# Tuning an antibody Fv against a Bacillaceae cupin

A glutamate on one strand of this Bacillaceae cupin sat cradled by the starting antibody's CDR-H2, its backbone hydrogen bonded to CDR-H3. Nearby, CDR-L1 rested a tyrosine among the target's hydrophobic side chains. All structures and binding changes here are a computational model's predictions, not experimental observations.

Target: MKTESPTNIDFITIEQEGIVGYHKAPVPQLFLVVEGKGWVEGENKQRVTIKSGQGVFWNKGEGHLSGSEMGLTALILQSEELVSPLG

Starting design: VH: EVQLVESGGDLVKPGGSLKLSCAASGFTFSKSRMSWVRQTPDKRLEWVATITPSGGRPYYPDTVKGRFTISRDNAKNTLYLQMSSLKSEDTAMYYCTRDGPEDRYDGYPFEYWGQGTSVTVSS VL: NIMMTQSPSSLAVSAGEKVTMNCKSSQSLHFSYIGMNRLAWYQQKPGQSPKLLIYWASERASGVPDRFTGSGSGTDFTLTISSVQTEDLAVYYCHQFASPSDSTFGGGTKLEIK

Predicted starting complex, target first:
Amino acid sequence: MKTESPTNIDFITIEQEGIVGYHKAPVPQLFLVVEGKGWVEGENKQRVTIKSGQGVFWNKGEGHLSGSEMGLTALILQSEELVSPLG
Amino acid sequence: EVQLVESGGDLVKPGGSLKLSCAASGFTFSKSRMSWVRQTPDKRLEWVATITPSGGRPYYPDTVKGRFTISRDNAKNTLYLQMSSLKSEDTAMYYCTRDGPEDRYDGYPFEYWGQGTSVTVSS
Amino acid sequence: NIMMTQSPSSLAVSAGEKVTMNCKSSQSLHFSYIGMNRLAWYQQKPGQSPKLLIYWASERASGVPDRFTGSGSGTDFTLTISSVQTEDLAVYYCHQFASPSDSTFGGGTKLEIK
Repeated sequence: MKTESPTNIDFITIEQEGIVGYHKAPVPQLFLVVEGKGWVEGENKQRVTIKSGQGVFWNKGEGHLSGSEMGLTALILQSEELVSPLG
Repeated sequence: EVQLVESGGDLVKPGGSLKLSCAASGFTFSKSRMSWVRQTPDKRLEWVATITPSGGRPYYPDTVKGRFTISRDNAKNTLYLQMSSLKSEDTAMYYCTRDGPEDRYDGYPFEYWGQGTSVTVSS
Repeated sequence: NIMMTQSPSSLAVSAGEKVTMNCKSSQSLHFSYIGMNRLAWYQQKPGQSPKLLIYWASERASGVPDRFTGSGSGTDFTLTISSVQTEDLAVYYCHQFASPSDSTFGGGTKLEIK
């Protein structure tokens, strides 16, 4: 995979019982769980379990929140030109 | 309406122990992350402890780690701070805080504060 | 831990004047996942508990008057009061909350009226 615009790549941790509250994706964003499991919830307000090896893609401006009972580590890719690699 | 009422502050001697309580109402206590923050006589604010909604994970700065224990009783809607090996620098007003909305507290500051309870550590 | 430095330590102004106070962190407070800075401002009036004014650097808490404006990003942040009222006599604190285990306050700015 290659990008032609600035790309931010971060690892984040959602700690035990952590909840990153509702926010809008500032740019197109891939949230990929590396270790652990948790949940995500988009604008349809349906909570979806997500675990190691799974990801979710948020379009720019898409509202979402995420959390984890026992904790997770995720890789976050963000770029204005990022398009979903997922189905 | 969110209400947080601290109690248990007292005058204690160095090396002593004290347990603070915070009675909470007006929100779902068991779903809220809670903290203690203190204000020293020179008016500086210091974070002291945080505990997850279930009580399963506490957090402390190095200044109190090993001496203070945060806990909660979700059946009684009460937050606690057990302090031991007290030092003169622990003299402060101790505030109970709710860290953020019940389902959105990571990345939020200390949203609601109680009135505080005063602890003085003096010989 | 992230150090927070506030300036000035105190200032005195007349009612109706514009006031600006500054807060600087030793590390960036920008959290790219949410696109926000983890910086808050509190007001503590004499004899009262601290009260949240601003969170995420620029969002006013509920009930906070429009004259209070937070701005800045990264490491440099500003609280502005566009027209100071007599009830704004207080100490103002900035606060970083980068993680559950890293939470520190600035030393405060005391605002006096006249």

Numbering is sequential along each chain. Antibody residues are marked HC (heavy chain) or LC (light chain), and unmarked residues are the target's. Each mutant was built on and compared with the working design, the best so far.

## HC R to S at position 57

HC R57, in CDR-H2, formed a salt bridge with E15. With serine, computed binding went down sharply, and the model could not place the antibody confidently. Serine probably lacked the reach to engage this target loop.

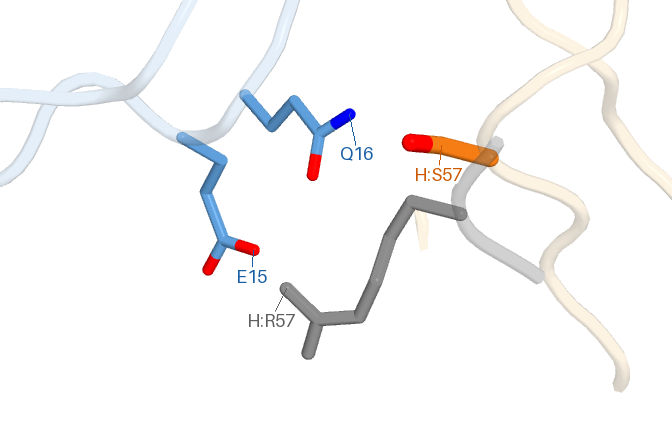
HC R57S beside E15 and Q16, with the old side chain gray, the new orange and target residues blue. Only one of the repeated predictions is pictured each time, with dashes for its possible hydrogen bonds; the text goes by what most predictions agree on, which may be fewer bonds.

## LC S to G at position 32 and Y to R at 33

In CDR-L1, LC S32 hydrogen bonded to N8, D10 and Q78. LC Y33 packed against I12, V20, H23, Q29, F31 and I76 and hydrogen bonded to S66. Computed binding went down steeply, leaving no reliable pose. Losing the serine hydroxyl and putting charge in a largely hydrophobic pocket could both have hurt.

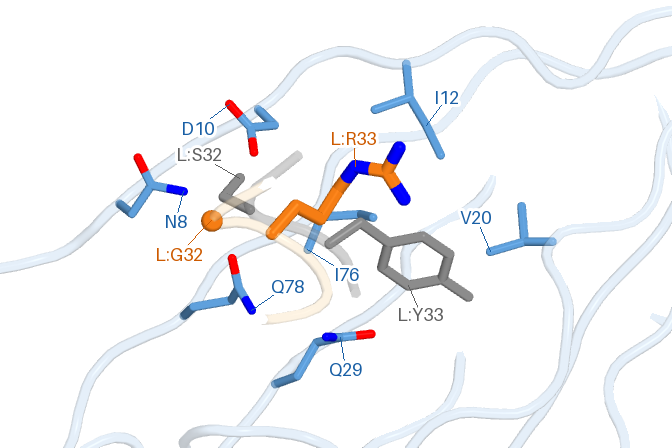
LC S32G and Y33R with N8, D10, I12, V20, Q29, I76 and Q78.

## HC R to K at position 57 and Y to N at 105

HC R57 paired with E15, while HC Y105, in CDR-H3, lay against I19 and bonded to the E17 backbone. Computed binding went up, and this became the working design. Lysine kept the salt bridge and added packing on Q16. Asparagine hydrogen bonded to the backbone of E17 and I19 and formed a main-chain bond with I19. A small amide plausibly suited this exposed strand, though either substitution could have contributed.

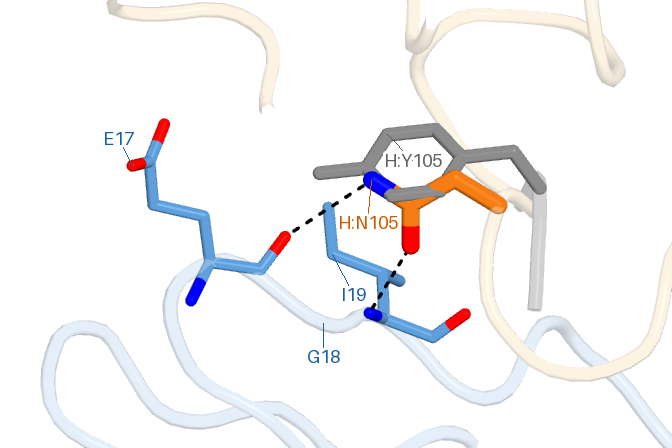
HC Y105N along E17, G18 and I19.

## LC S to F at position 32 and Y to F at 33

LC S32 bonded to D10 and Q78, and the pocket-filling LC Y33 to S66. Here computed binding went down. LC F32 merely leaned on N8, while LC F33 kept most of the packing but no hydrogen bonds, suggesting that the site wanted polar contacts too.

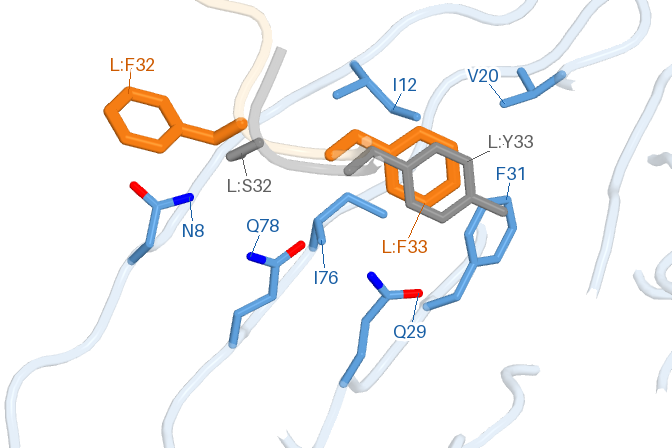
LC S32F and Y33F with N8, I12, V20, Q29, F31, I76 and Q78.

## HC S to D at position 54, HC R to S at 104 and LC G to N at 35

HC S54 hydrogen bonded to E17, HC R104 grazed I19 and G21, and LC G35 brushed P26. Computed binding went far down, with no dependable pose. Repulsion between aspartate and E17 was one possible cause.

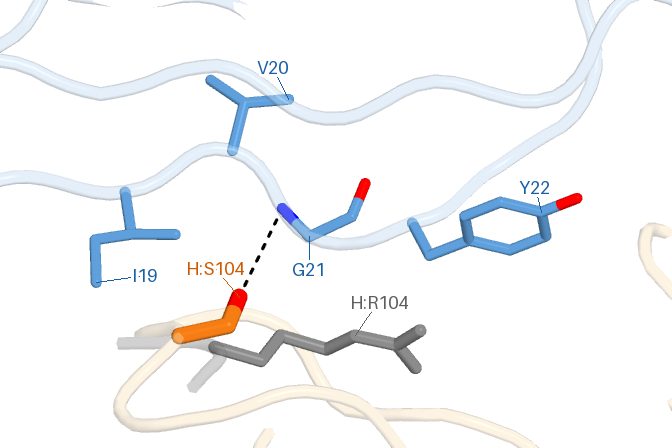
HC R104S near I19, V20, G21 and Y22.

## HC S to V at position 54, K to N at 57 and Y to I at 59

HC S54 held E17, while HC K57 and HC Y59 both held E15. The substitutions sent computed binding down. Valine kept the backbone bond to E17, but asparagine only skimmed the target and isoleucine lost steady contact. Stripping polar partners from both glutamates was the likely cost.

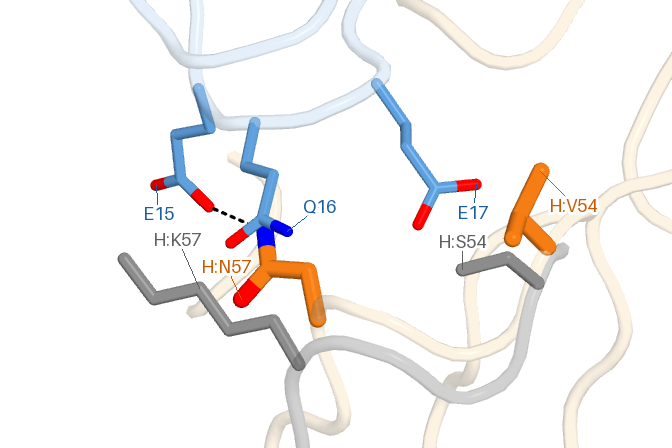
HC S54V and K57N facing E15, Q16 and E17.

## HC Y to G at position 59, HC E to L at 102 and LC G to L at 35

HC Y59 bonded to E15, whereas HC E102 and LC G35 scarcely reached I19 and P26, respectively. Computed binding went down heavily, and the pose became uncertain. Adding or removing glycine may have reshaped the loops, but the contacts gave no clear explanation.

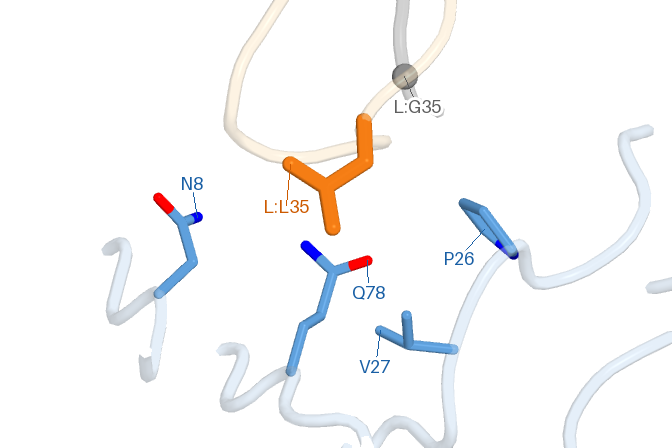
LC G35L near N8, P26, V27 and Q78.

## LC F to L at position 31 and Y to I at 33

LC F31 packed on I12, beside the pocket holding LC Y33. Computed binding went a long way down. Leucine lost steady contact, and isoleucine packed only on I12 and I76, without the S66 bond. Aliphatic side chains apparently could not cover what the rings had.

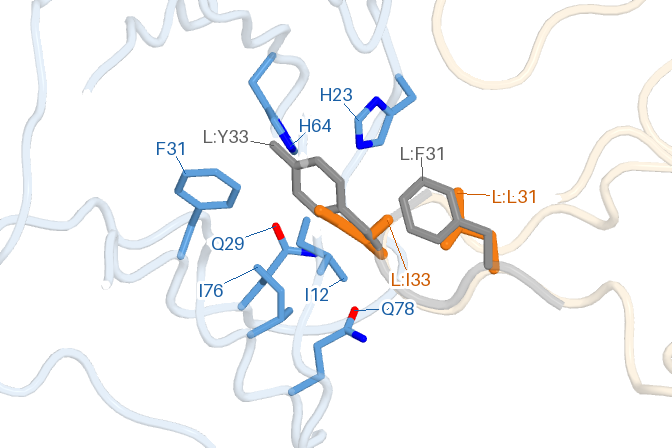
LC F31L and Y33I with I12, H23, Q29, F31, H64, I76 and Q78.

## HC N to H at position 105 and LC P to L at 100

HC N105 bonded to the backbone of E17 and I19, and LC P100, in CDR-L3, rested on E15. For this pair, computed binding went down. Leucine still touched E15, but histidine only packed on I19, making the lost hydrogen bonds the likelier cause.

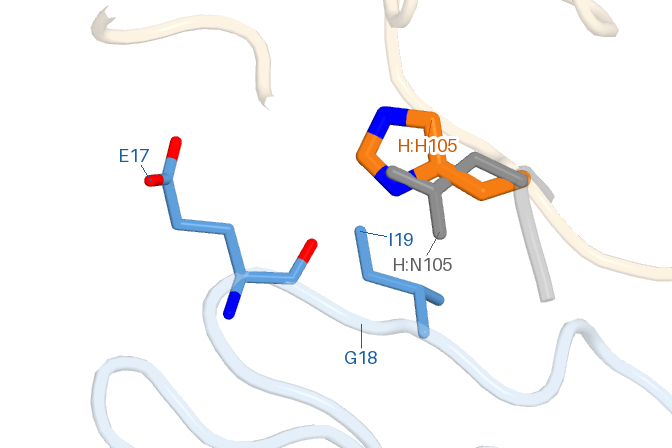
HC N105H along E17, G18 and I19.

## HC Y to A at position 59

HC Y59 offered E15 a hydrogen bond. With alanine, computed binding held about level, and the working design stayed. That bond and the HC K57 salt bridge both disappeared, so neither seemed essential here.

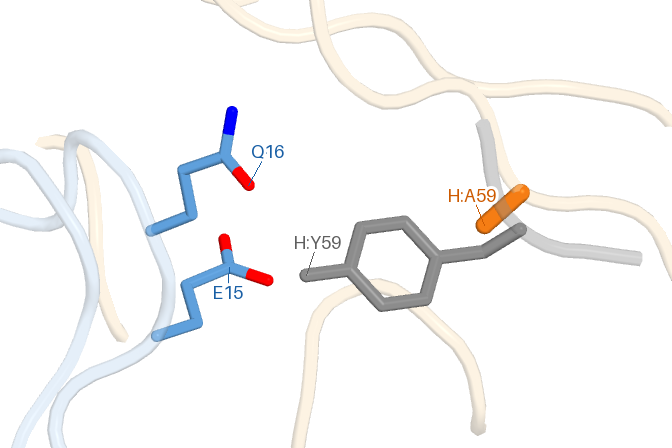
HC Y59A near E15 and Q16.

## HC T to Y at position 52, HC D to W at 103 and LC P to N at 100

HC T52 hydrogen bonded to E17, HC D103 skimmed I19 and G21, and LC P100 packed on E15. Together the substitutions took computed binding down. Tyrosine touched E17 without bonding, and the other replacements made only glancing contact. The extra bulk probably failed to compensate for the lost bond.

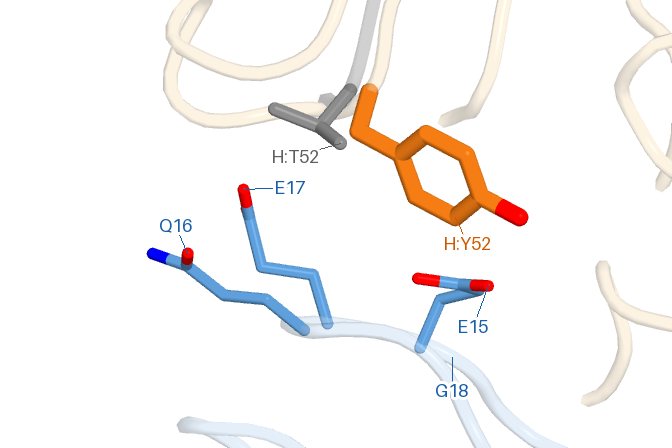
HC T52Y with E15, Q16, E17 and G18.

## HC G to L at position 56, HC N to D at 105 and LC Y to I at 33

HC G56 brushed Q16 and E17, HC N105 bonded to the target backbone, and LC Y33 filled the pocket. Computed binding went down drastically, and no trustworthy pose emerged. Aspartate lacks asparagine's side-chain donor and isoleucine lacks the ring, so several losses may have combined.

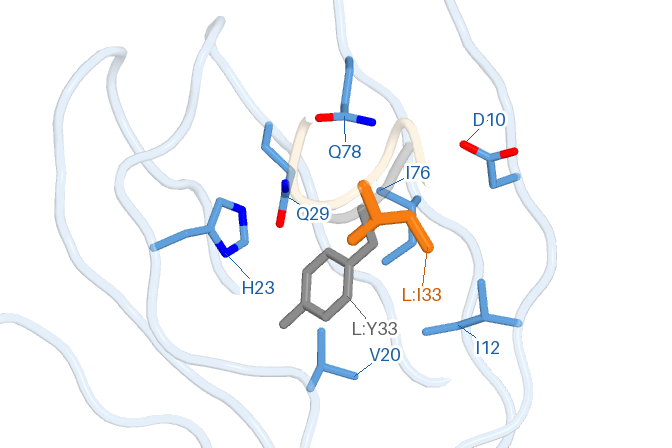
LC Y33I with D10, I12, V20, H23, Q29, I76 and Q78.

## HC R to Y at position 104

HC R104 made only faint contact with I19 and G21. Tyrosine brought computed binding up and entered the working design. It packed on V20 and G21, and LC Y33 gained contact with H64. A flat ring likely settled over the glycine better than flexible arginine had.

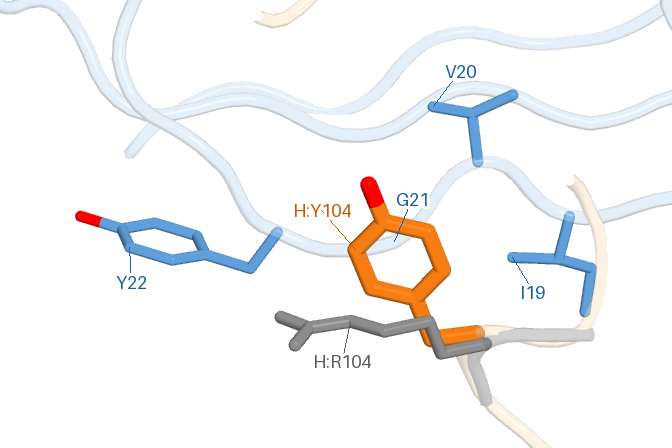
HC R104Y beside I19, V20, G21 and Y22.

## LC E to L at position 59

LC E59, in CDR-L2, had no steady target contact. Computed binding was essentially unchanged, and the substitution was dropped. Leucine also stayed clear of the target, which presumably explained the indifference.

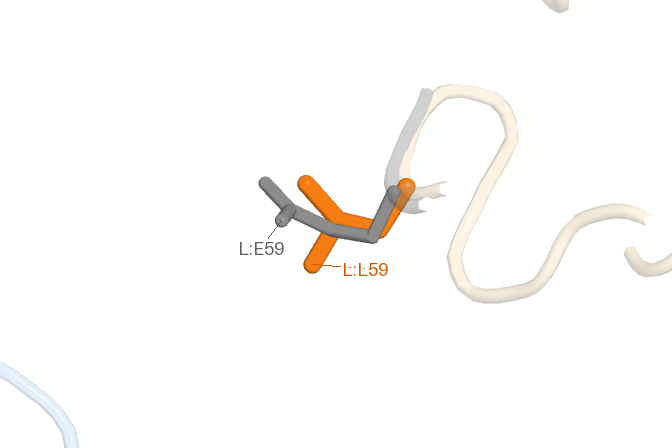
LC E59L, with no target residue close enough to draw.

## HC N to Y at position 105

HC N105 bonded to the backbone of E17 and I19. Restoring tyrosine drove computed binding far down. It kept a bond to E17 but lost those to I19, and both neighboring residues lost their packing on V20. This isolated asparagine's value, which probably lay in holding CDR-H3 close along the strand.

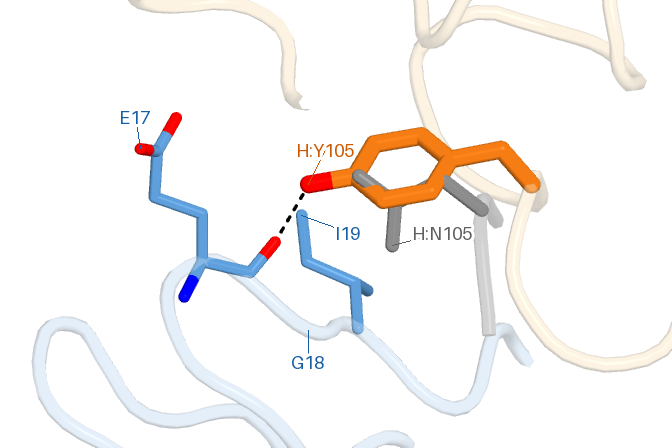
HC N105Y along E17, G18 and I19.

## LC Y to R at position 33 and I to R at 34

LC Y33 occupied the pocket, and LC I34 packed on H23. Computed binding went down by a wide margin. LC R33 still bonded to S66 but packed only on V20 and F31, while LC R34 kept the H23 contact. The S66 bond apparently could not make up for lost packing and added charge.

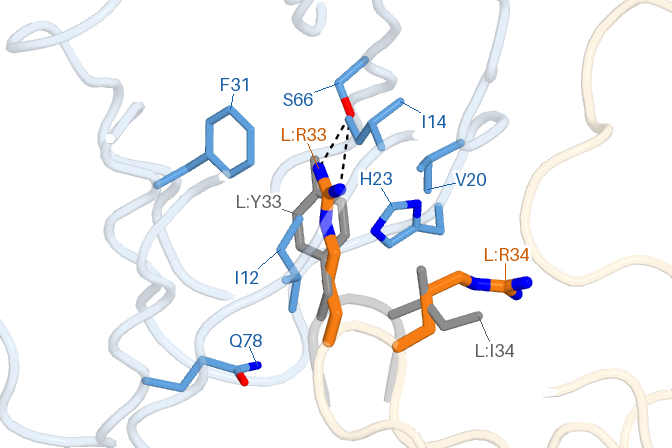
LC Y33R and I34R with I12, I14, V20, H23, F31, S66 and Q78.

## HC D to V at position 106, LC I to V at 34 and LC S to R at 101

HC D106 packed on G18 and V20 and bonded to the backbone of E15 and I19. LC I34 touched H23, and LC S101 had no steady partner. Computed binding went up, and all three joined the working design. HC V106 kept the I19 main-chain bond and packed on G18, I19 and V20, LC V34 retained H23, and LC R101 formed a salt bridge with E15. Better packing and charge matching were plausible reasons, though neither was tested alone.

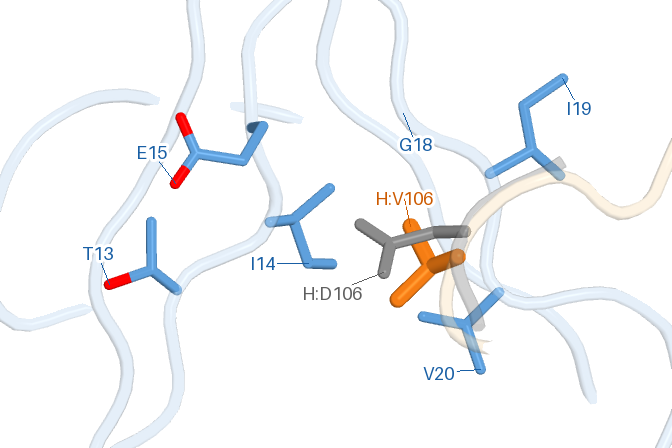
HC D106V with T13, I14, E15, G18, I19 and V20.

## HC D to E at position 103 and LC F to S at 31

HC D103 grazed I19 and G21, and LC F31 packed on I12. Computed binding went down markedly. Glutamate remained peripheral, serine lost I12, and LC S32 lost a bond to Q78. The missing ring may have loosened CDR-L1, although the substitutions were not separated.

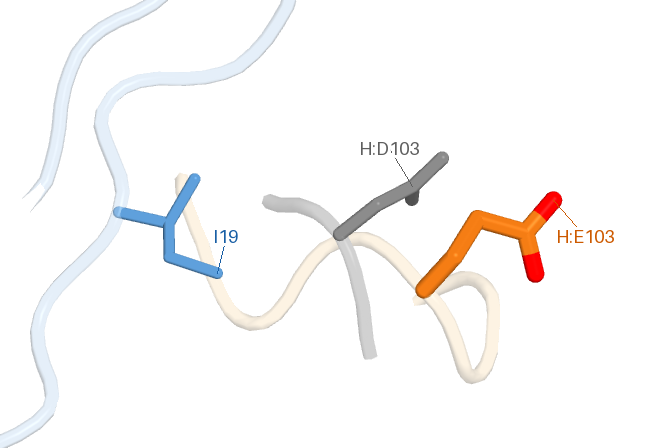
HC D103E near I19.

## What this target wants

The best design carried HC K57, Y104, N105 and V106 with LC V34 and R101, and its computed binding was far above the start's.

Final design: VH: EVQLVESGGDLVKPGGSLKLSCAASGFTFSKSRMSWVRQTPDKRLEWVATITPSGGKPYYPDTVKGRFTISRDNAKNTLYLQMSSLKSEDTAMYYCTRDGPEDYNVGYPFEYWGQGTSVTVSS VL: NIMMTQSPSSLAVSAGEKVTMNCKSSQSLHFSYVGMNRLAWYQQKPGQSPKLLIYWASERASGVPDRFTGSGSGTDFTLTISSVQTEDLAVYYCHQFASPRDSTFGGGTKLEIK

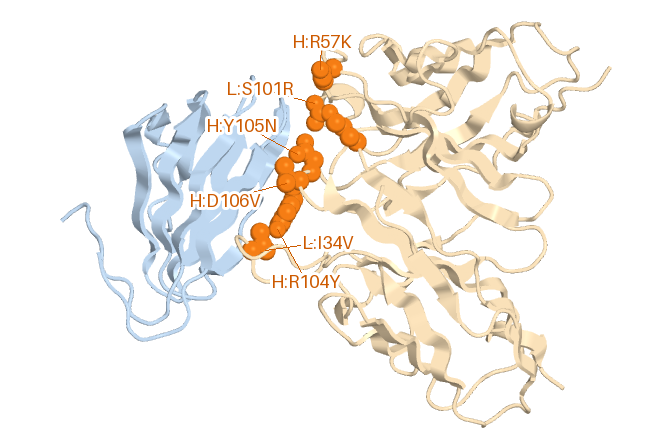
The final complex, with the target pale blue, the antibody pale orange and changed side chains as orange spheres.

The predictions favored a tyrosine at LC 33 to fill the pocket around I12, V20, F31 and I76 and bond to S66. Alongside it, they favored an aromatic at LC 31 against I12 and serine at LC 32 for N8, D10 and Q78, although these CDR-L1 positions were never changed singly.

Along the strand from E17 to V20, the clearest predicted preferences were asparagine at HC 105 for backbone hydrogen bonds and tyrosine at HC 104 over V20 and G21. Valine at HC 106 fitted beside them. Small hydroxyl side chains at HC 52 and 54 suited E17, and long basic ones at HC 57 and LC 101 suited the E15 loop, though HC K57 finally just packed on Q16. HC 59 tolerated alanine, and LC 59 leucine.

The model argued against serine at HC 57, rings at HC 105 and, less directly, added acid near E17 or removal of the CDR-L1 aromatics.